The starting design is an 80-residue minibinder that lays its second and third helices against a CheY-like receiver protein from Alistipes.

Target: MTDNNTSERKPLILIAEDVESNYKLLEIILKKEYDLLWAKNGKEAVAYALSHNPDAVLMDIKMPVMDGIEALKEIRLHTDSLPVIMQTAYAFDTDRRVAEEAGCNGFITKPVMPRELKMYLDKYLTK

Starting design: MISLRALKQEVKNLEKDTKDFKAFAAKMKGKKGRRMVIERGEALADRLYAALYQASKHRNKKIFDQLLDLLEQVKDVEPN

A model of the two together, with the target as the first chain:
Amino acid sequence: MTDNNTSERKPLILIAEDVESNYKLLEIILKKEYDLLWAKNGKEAVAYALSHNPDAVLMDIKMPVMDGIEALKEIRLHTDSLPVIMQTAYAFDTDRRVAEEAGCNGFITKPVMPRELKMYLDKYLTK
Amino acid sequence: MISLRALKQEVKNLEKDTKDFKAFAAKMKGKKGRRMVIERGEALADRLYAALYQASKHRNKKIFDQLLDLLEQVKDVEPN
Repeated sequence: MTDNNTSERKPLILIAEDVESNYKLLEIILKKEYDLLWAKNGKEAVAYALSHNPDAVLMDIKMPVMDGIEALKEIRLHTDSLPVIMQTAYAFDTDRRVAEEAGCNGFITKPVMPRELKMYLDKYLTK
Repeated sequence: MISLRALKQEVKNLEKDTKDFKAFAAKMKGKKGRRMVIERGEALADRLYAALYQASKHRNKKIFDQLLDLLEQVKDVEPN
């Protein structure tokens, strides 16, 4: 049940994306319904996931410092319940299997289209 | 990834289609008209999102900003 008078809290989405223009695309899709937190690499993604209590993570696989699969594995050492949706430029079967074995909840091929992203977020953030 | 030449052509097409969409939306009325504006706006926005991703892959800030402006124009159209 959604409480329309609780405007103080929108779901917080952690976006792990190292390319600013890609982050801006996700921001355009999400900013009306969600609060956003931007991590620029996998290390920041892990730190923010554990310190800011996001309601979901949208995680690019390819990032500097620590990639998204490594970041997902680190997050899963601490929580199984945080929804993590992976995104990639290439959706080879091996990449999907590796992400699923690491514990992702969803997998999106870029470009991220609003309808597909909203489907995953609705699935995991329904009240 | 499409070529830069193909991306530049799609930008030209999107500029024209955005202008045409705005003129179309300004003439539409009623419940059916509102639905048509919404459907065409969404289809045009989908093309703009795809083009924005291509501009990002090319690291072409000028084209990226042009496409963002077009996307804002499309999203700002209110059905009558």

All structures and binding changes here are computed predictions, not laboratory measurements.

On the binder's second helix, Asp46 touches target Met113 and forms a salt bridge with target Arg115, while Tyr49 rests against target Ile29, Met113 and Pro114. Further along, Leu52 meets target Leu25, Tyr53 lies on the target's loop at Lys110 and Pro111, and Ser56 hydrogen-bonds to target Ser21 and Asn22. On the binder's third helix, Phe64 covers target Ser21 and Leu25, and Leu68 meets target Ile28. Every mutation is in the binder, and each candidate is compared with the parent sequence, the best design so far.

Give a verdict on Lys29Tyr with Tyr53Lys: is predicted binding tighter, looser or the same?

Result: Much tighter, by prediction, and this becomes the parent sequence. Binder position 29, in a loop, has no lasting target contact before or after. On the second helix, Lys53 keeps the tyrosine's contact with target Pro111 but leaves Lys110. The binder shifts: its Ser56 reaches target Pro111, its Asp65 replaces Ser56 as hydrogen-bond partner of target Ser21, and its Leu68 also meets that serine. Binder Asp46 and Leu52 lose their packing against target Met113 and Leu25, respectively. A flexible lysine may let the helices settle better, but neither mutation can be credited alone.

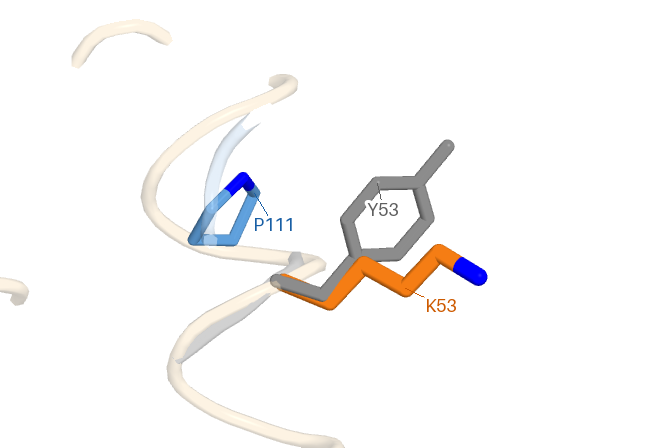
Tyr53Lys beside target Pro111, with the old binder laid onto the new pose, the old side chain gray, the new one orange and the target blue. Each close-up shows one of several predicted models, with close polar atoms joined by dashes; the text counts only contacts that most of the models share.

Verdict on Arg59Gln?

Result: Predicted to be strongly detrimental. Neither side chain at this binder loop position stays in touch with the target, so contacts do not explain the loss. The positive charge may matter indirectly.

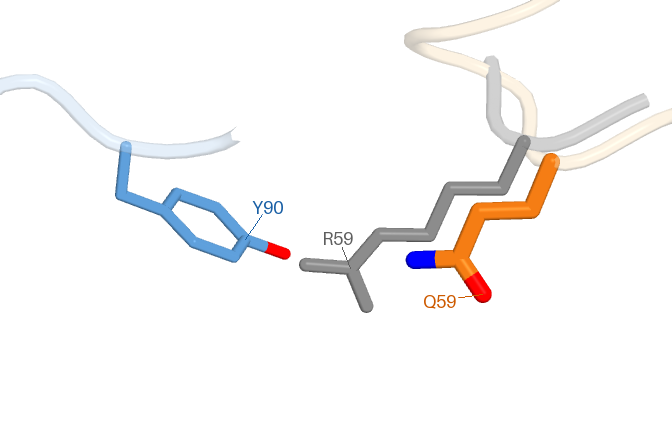
Arg59Gln, shown with target Tyr90.

Could you tell me whether Phe64Tyr with Leu68Phe improves the predicted affinity?

Result: No, predicted affinity drops sharply. On the parent's third helix, Phe64 touches target Ser21, and Leu68 fits against target Ser21, Lys24 and Leu25. The candidate cannot be placed reliably on the target. Both mutations add bulk, which may crowd the target's helix, though their effects cannot be separated.

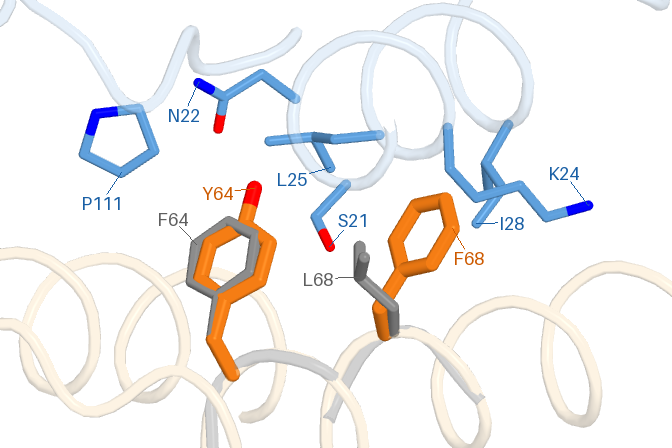
Phe64Tyr and Leu68Phe laid onto the parent's pose, with target Ser21, Asn22, Lys24, Leu25, Ile28 and Pro111.

Is the candidate with Tyr49Met and Phe64Val predicted to be a stronger binder?

Result: No, it is expected to be far weaker. In the parent, Tyr49 lies against target Ile29 and Pro114, and Phe64 against target Ser21. With an aromatic ring gone from each contacting helix, no dependable binding arrangement emerges. Flexible methionine and short valine may cover these surfaces less well.

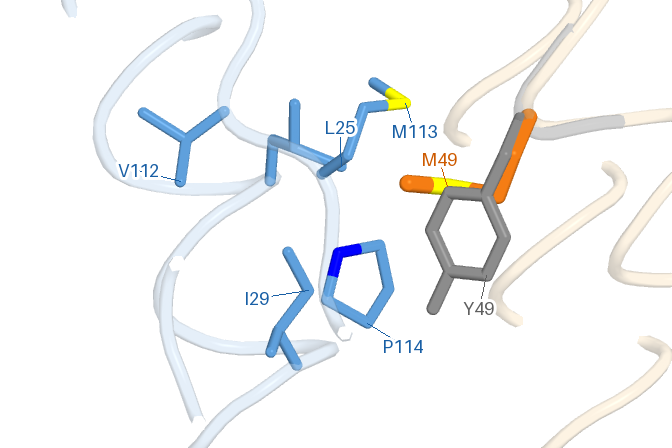
Tyr49Met laid onto the parent's pose, among target Leu25, Ile29, Val112, Met113 and Pro114.

Does Lys53Gly with Leu71Arg weaken or strengthen the modelled association?

Result: It greatly weakens the modelled association. The parent's Lys53 rests on target Pro111 and its third-helix Leu71 on target Ile28, whereas the candidate's placement is uncertain. Glycine removes a side chain and tends to loosen helices, while arginine brings charge to a hydrophobic contact. Either could be responsible.

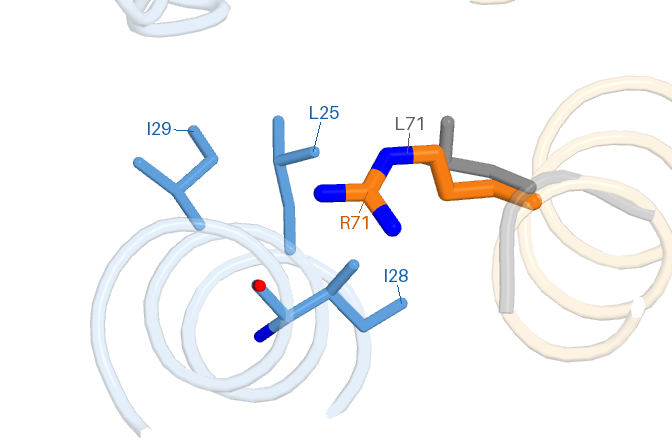
Leu71Arg laid onto the parent's pose, near target Leu25, Ile28 and Ile29.

Give a verdict on Tyr49Phe with Arg59Glu: is predicted binding tighter, looser or the same?

Result: Far looser, as computed. Binder position 49 keeps the ring that met target Ile29 and Pro114 and loses only its hydroxyl, while loop position 59 reverses its charge. The new contacts cannot be read with confidence. Since replacing Arg59 alone is already costly, this does not show that the hydroxyl is needed.

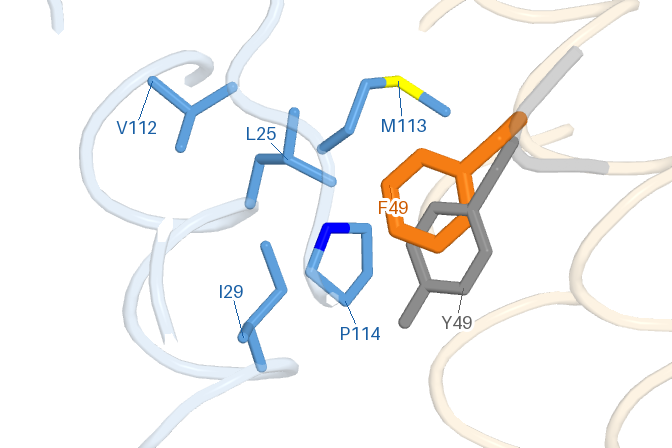
Tyr49Phe among target Leu25, Ile29, Val112, Met113 and Pro114.

Verdict on Tyr49Leu with Ser56Val?

Result: Highly detrimental in the prediction. The binder sits differently: its position 49 moves from target Ile29 and Pro114 to Leu25 and Pro111, and its position 56 from target Pro111 to Ile28. Both new side chains find hydrophobic partners, but apparently in a less suitable arrangement.

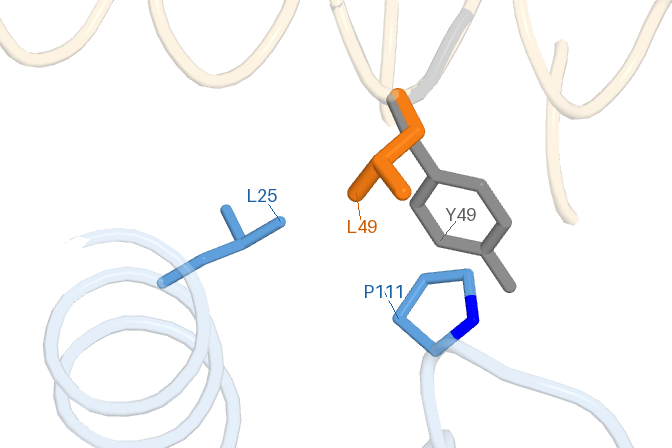
Tyr49Leu with target Leu25 and Pro111, the old binder laid onto the new pose.

Could you say whether Asp46Glu with Arg59Asn improves the computed affinity?

Result: No, computed affinity falls steeply. The binder shifts, yet neither its second-helix position 46 nor its loop position 59 holds a target contact in parent or candidate. The contacts leave this unexplained, although it fits the other losses on replacing Arg59.

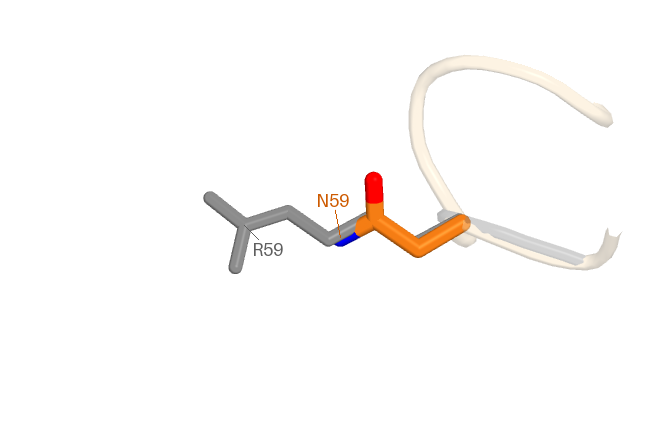
Arg59Asn, the old binder laid onto the new pose, with no target residue close enough to draw.

Is the candidate with Leu52Met and Arg59Phe predicted to be a stronger binder?

Result: No, it is predicted to be much weaker. The parent's Leu52 only grazes target Leu25 and Pro111, and its Arg59 has no regular partner on the target. The candidate finds no well-defined seat. Losing the arginine might be enough, so methionine's own effect remains unknown.

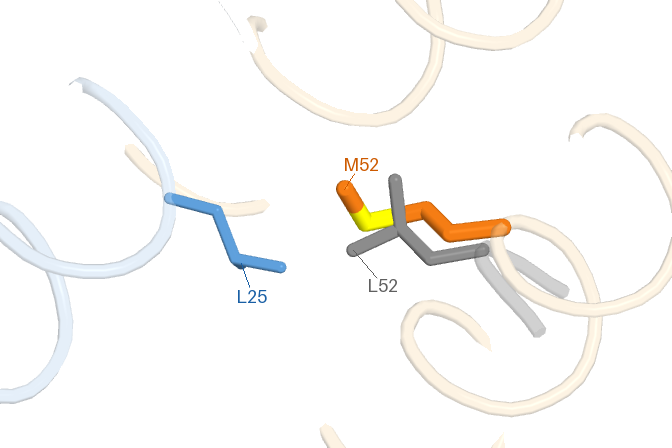
Leu52Met beside target Leu25.

Does Ile38Glu with Ser56Val weaken or strengthen the predicted association?

Result: It weakens the predicted association severely. The parent's Ile38, on the second helix, makes no sustained target contact, while its Ser56 touches target Pro111. How the candidate docks is unclear. Glutamate might disturb the binder's own packing, or valine, which branches next to the backbone, might fit poorly by the target's loop.

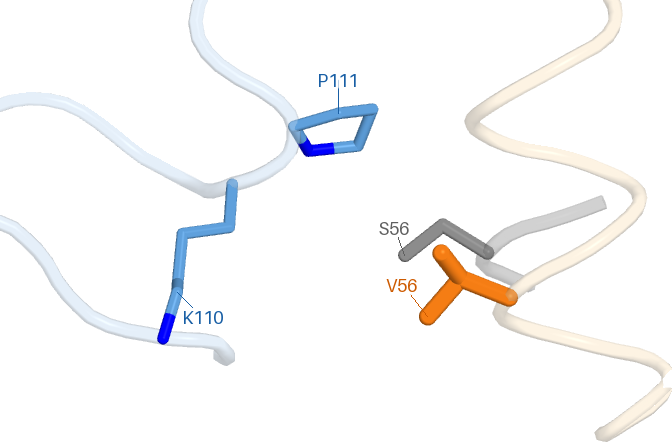
Ser56Val beside target Lys110 and Pro111.

Give a verdict on Lys53Gln: is predicted binding tighter, looser or the same?

Result: Predicted binding is much looser. Binder Lys53 lies against target Pro111, and with glutamine there the complex is no longer reliably defined. This single mutation shows that the position matters, perhaps through lysine's longer hydrocarbon stem, its positive charge or both.

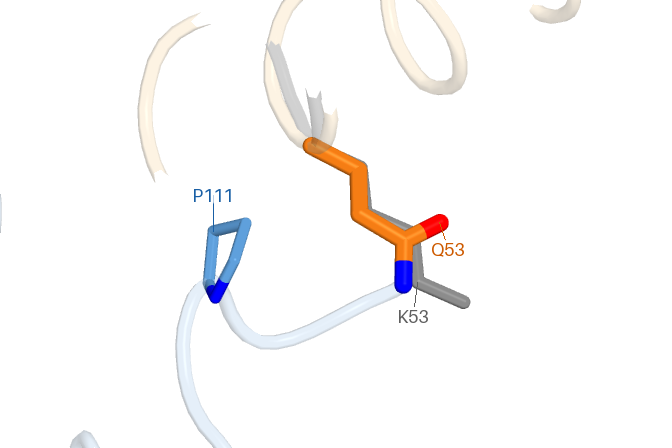
Lys53Gln laid onto the parent's pose, beside target Pro111.

Verdict on Glu72Arg?

Result: Predicted to be detrimental. On the binder's third helix, Glu72 forms salt bridges with target Lys24 and Lys31 and leans on Ile28. Arginine keeps only the Ile28 contact, and binder Leu68 also loses touch with target Lys24. The likely cause is a positive charge placed where the target's lysines favor a negative one.

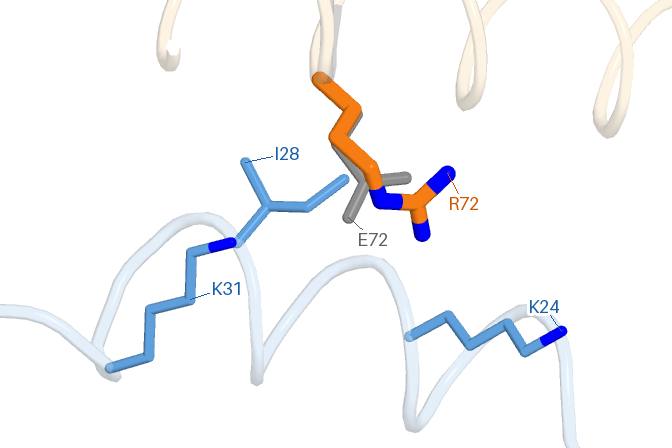
Glu72Arg with target Lys24, Ile28 and Lys31.

Would you tell me whether Leu52Tyr improves the expected affinity?

Result: No, expected affinity drops a long way. The binder's second-helix Leu52 just brushes target Leu25 and Pro111, and the tyrosine candidate has no trustworthy placement. Light contact need not mean spare room: a large ring with a polar tip may not fit here.

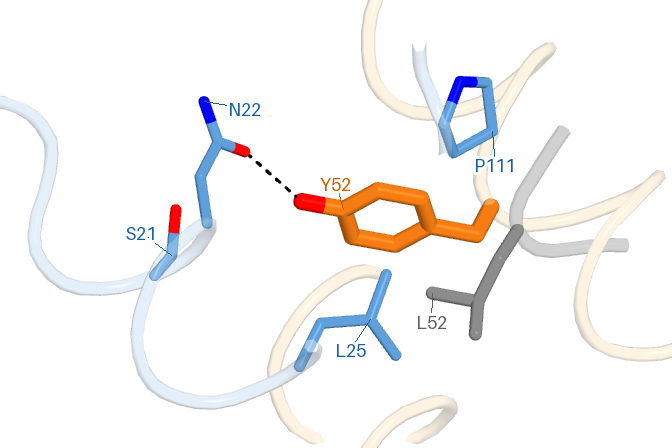
Leu52Tyr among target Ser21, Asn22, Leu25 and Pro111.

Is the Glu78Trp candidate predicted to be a stronger binder?

Result: No, it is modelled as far weaker. Glu78, in a binder loop, makes only glancing contact with target Lys32, and tryptophan leaves the docking uncertain. Lost charge attraction or added bulk may contribute, but so light a contact hardly explains the size of the drop.

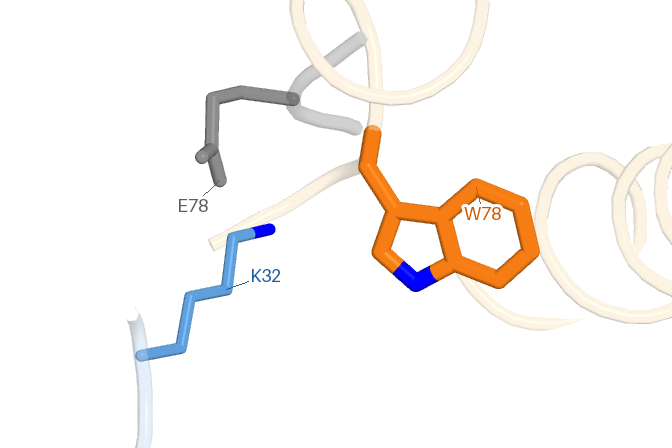
Glu78Trp laid onto the parent's pose, near target Lys32.

Does Tyr49Trp with Lys53Leu weaken or strengthen the computed association?

Result: It weakens the computed association. The binder adopts another pose. Where its Tyr49 met target Ile29 and Pro114, Trp49 hydrogen-bonds to target Asn22 and lies against Asn22, Leu25, Leu26, Ile29 and Pro111. Binder position 53 leaves target Pro111 for Ser21 and Leu25. A well-surrounded side chain evidently does not guarantee a better interface overall.

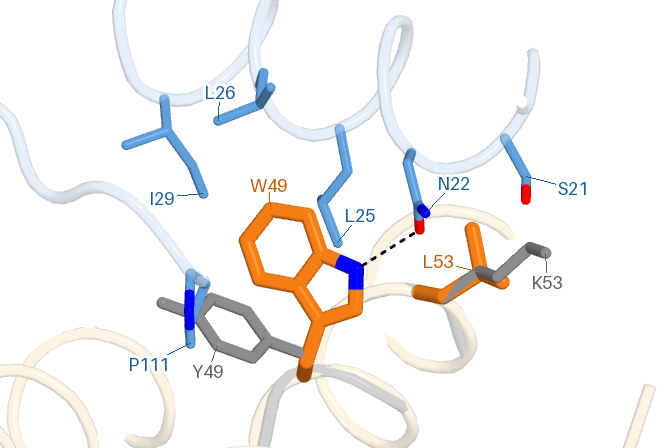
Tyr49Trp and Lys53Leu with target Ser21, Asn22, Leu25, Leu26, Ile29 and Pro111, the old binder laid onto the new pose.

Give a verdict on Gln73Glu: is predicted binding tighter, looser or the same?

Result: About the same, by prediction, and the parent sequence is kept. Neither residue at this position on the binder's third helix engages the target consistently, which probably explains why charge matters so little here compared with neighboring position 72.

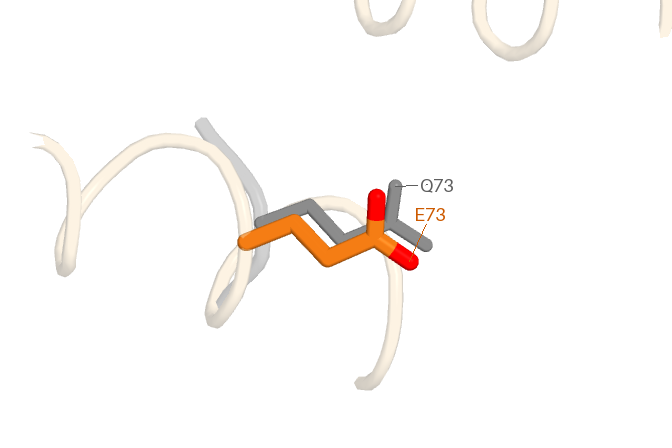
Gln73Glu, with no target residue close enough to draw.

Verdict on Ser56Trp?

Result: Predicted to be beneficial, and this becomes the parent sequence. Binder Ser56 touches only target Pro111, whereas tryptophan spreads across target Asn22, Lys110 and Pro111. Binder Lys53 also gains contact with target Met113. The broad, flat indole plausibly suits the proline ring and the lysine's hydrocarbon stem, spanning the target's helix and loop as smaller side chains cannot.

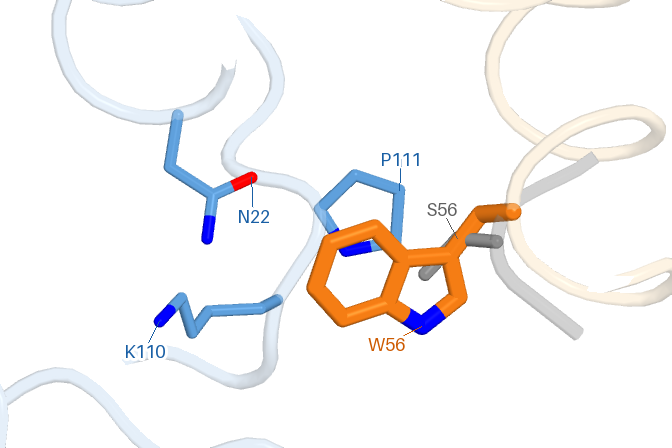
Ser56Trp with target Asn22, Lys110 and Pro111.

Could you tell me whether Trp56Ile with Leu68Trp improves the predicted affinity?

Result: No, predicted affinity falls greatly. The parent's Trp56 covers target Asn22, Lys110 and Pro111, and its Leu68 nestles among target Ser21, Lys24, Leu25 and Ile28. The candidate yields no convincing complex. Isoleucine may cover too little at one site, tryptophan may overfill the other, or both.

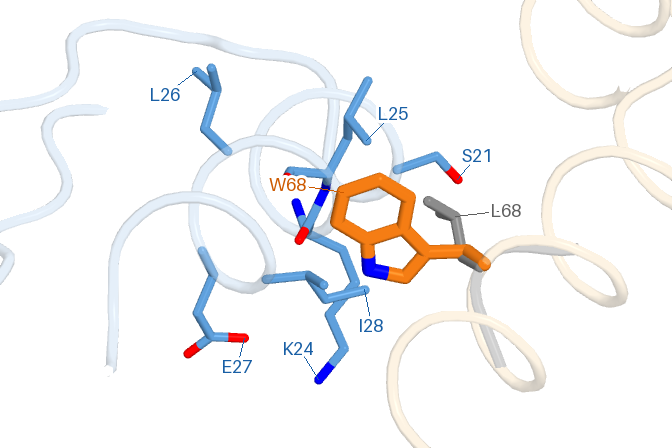
Leu68Trp laid onto the parent's pose, with target Ser21 and Lys24 through Ile28.

The best design in the series carries Lys29Tyr, Tyr53Lys and Ser56Trp. It has a confidently modelled interface and is predicted to bind far better than the starting design.

Final design: MISLRALKQEVKNLEKDTKDFKAFAAKMYGKKGRRMVIERGEALADRLYAALKQAWKHRNKKIFDQLLDLLEQVKDVEPN

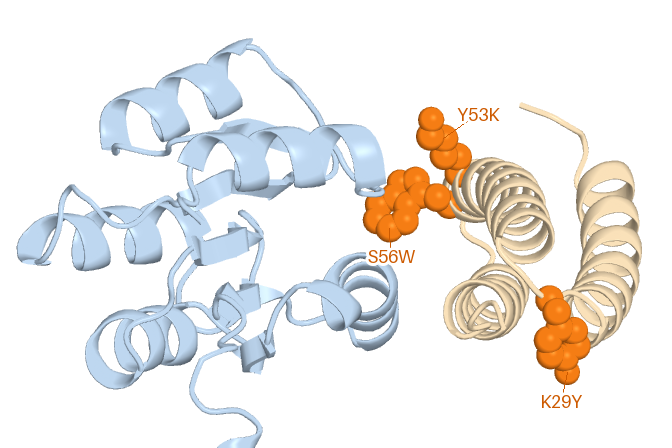
The whole final complex, with the target pale blue, the binder pale orange and the side chains that differ from the start as orange spheres.

Against this target, the predictions favor a second helix that covers the target's loop and the helical surface beside it. That means tyrosine at binder position 49 against target Ile29, Met113 and Pro114, lysine at 53 against target Met113, and tryptophan at 56 across target Asn22, Lys110 and Pro111. Single mutations support the lysine and the tryptophan, while Tyr49 is only ever replaced alongside another residue.

On the third helix, they favor a hydrophobic strip with polar edges. Binder Phe64, Leu68 and Leu71 follow the target's helix from Ser21 to Ile28, and binder Asp65 hydrogen-bonds to target Ser21. Binder Lys75 lies on target Ile28 and makes a backbone hydrogen bond with target Lys32. Acidic binder residues answer the target's lysines: Glu72 pairs with Lys24 and Lys31 despite the nearby target Glu27, Asp76 with Lys31, and the loop's Glu78 with Lys32.

The predictions disfavor a positive charge at binder position 72, tyrosine at 52, tryptophan at 78 and, less certainly, aromatic bulk at 68. They tolerate glutamate at binder position 73, and they favor keeping the binder's Arg59, even though no direct contact accounts for its value.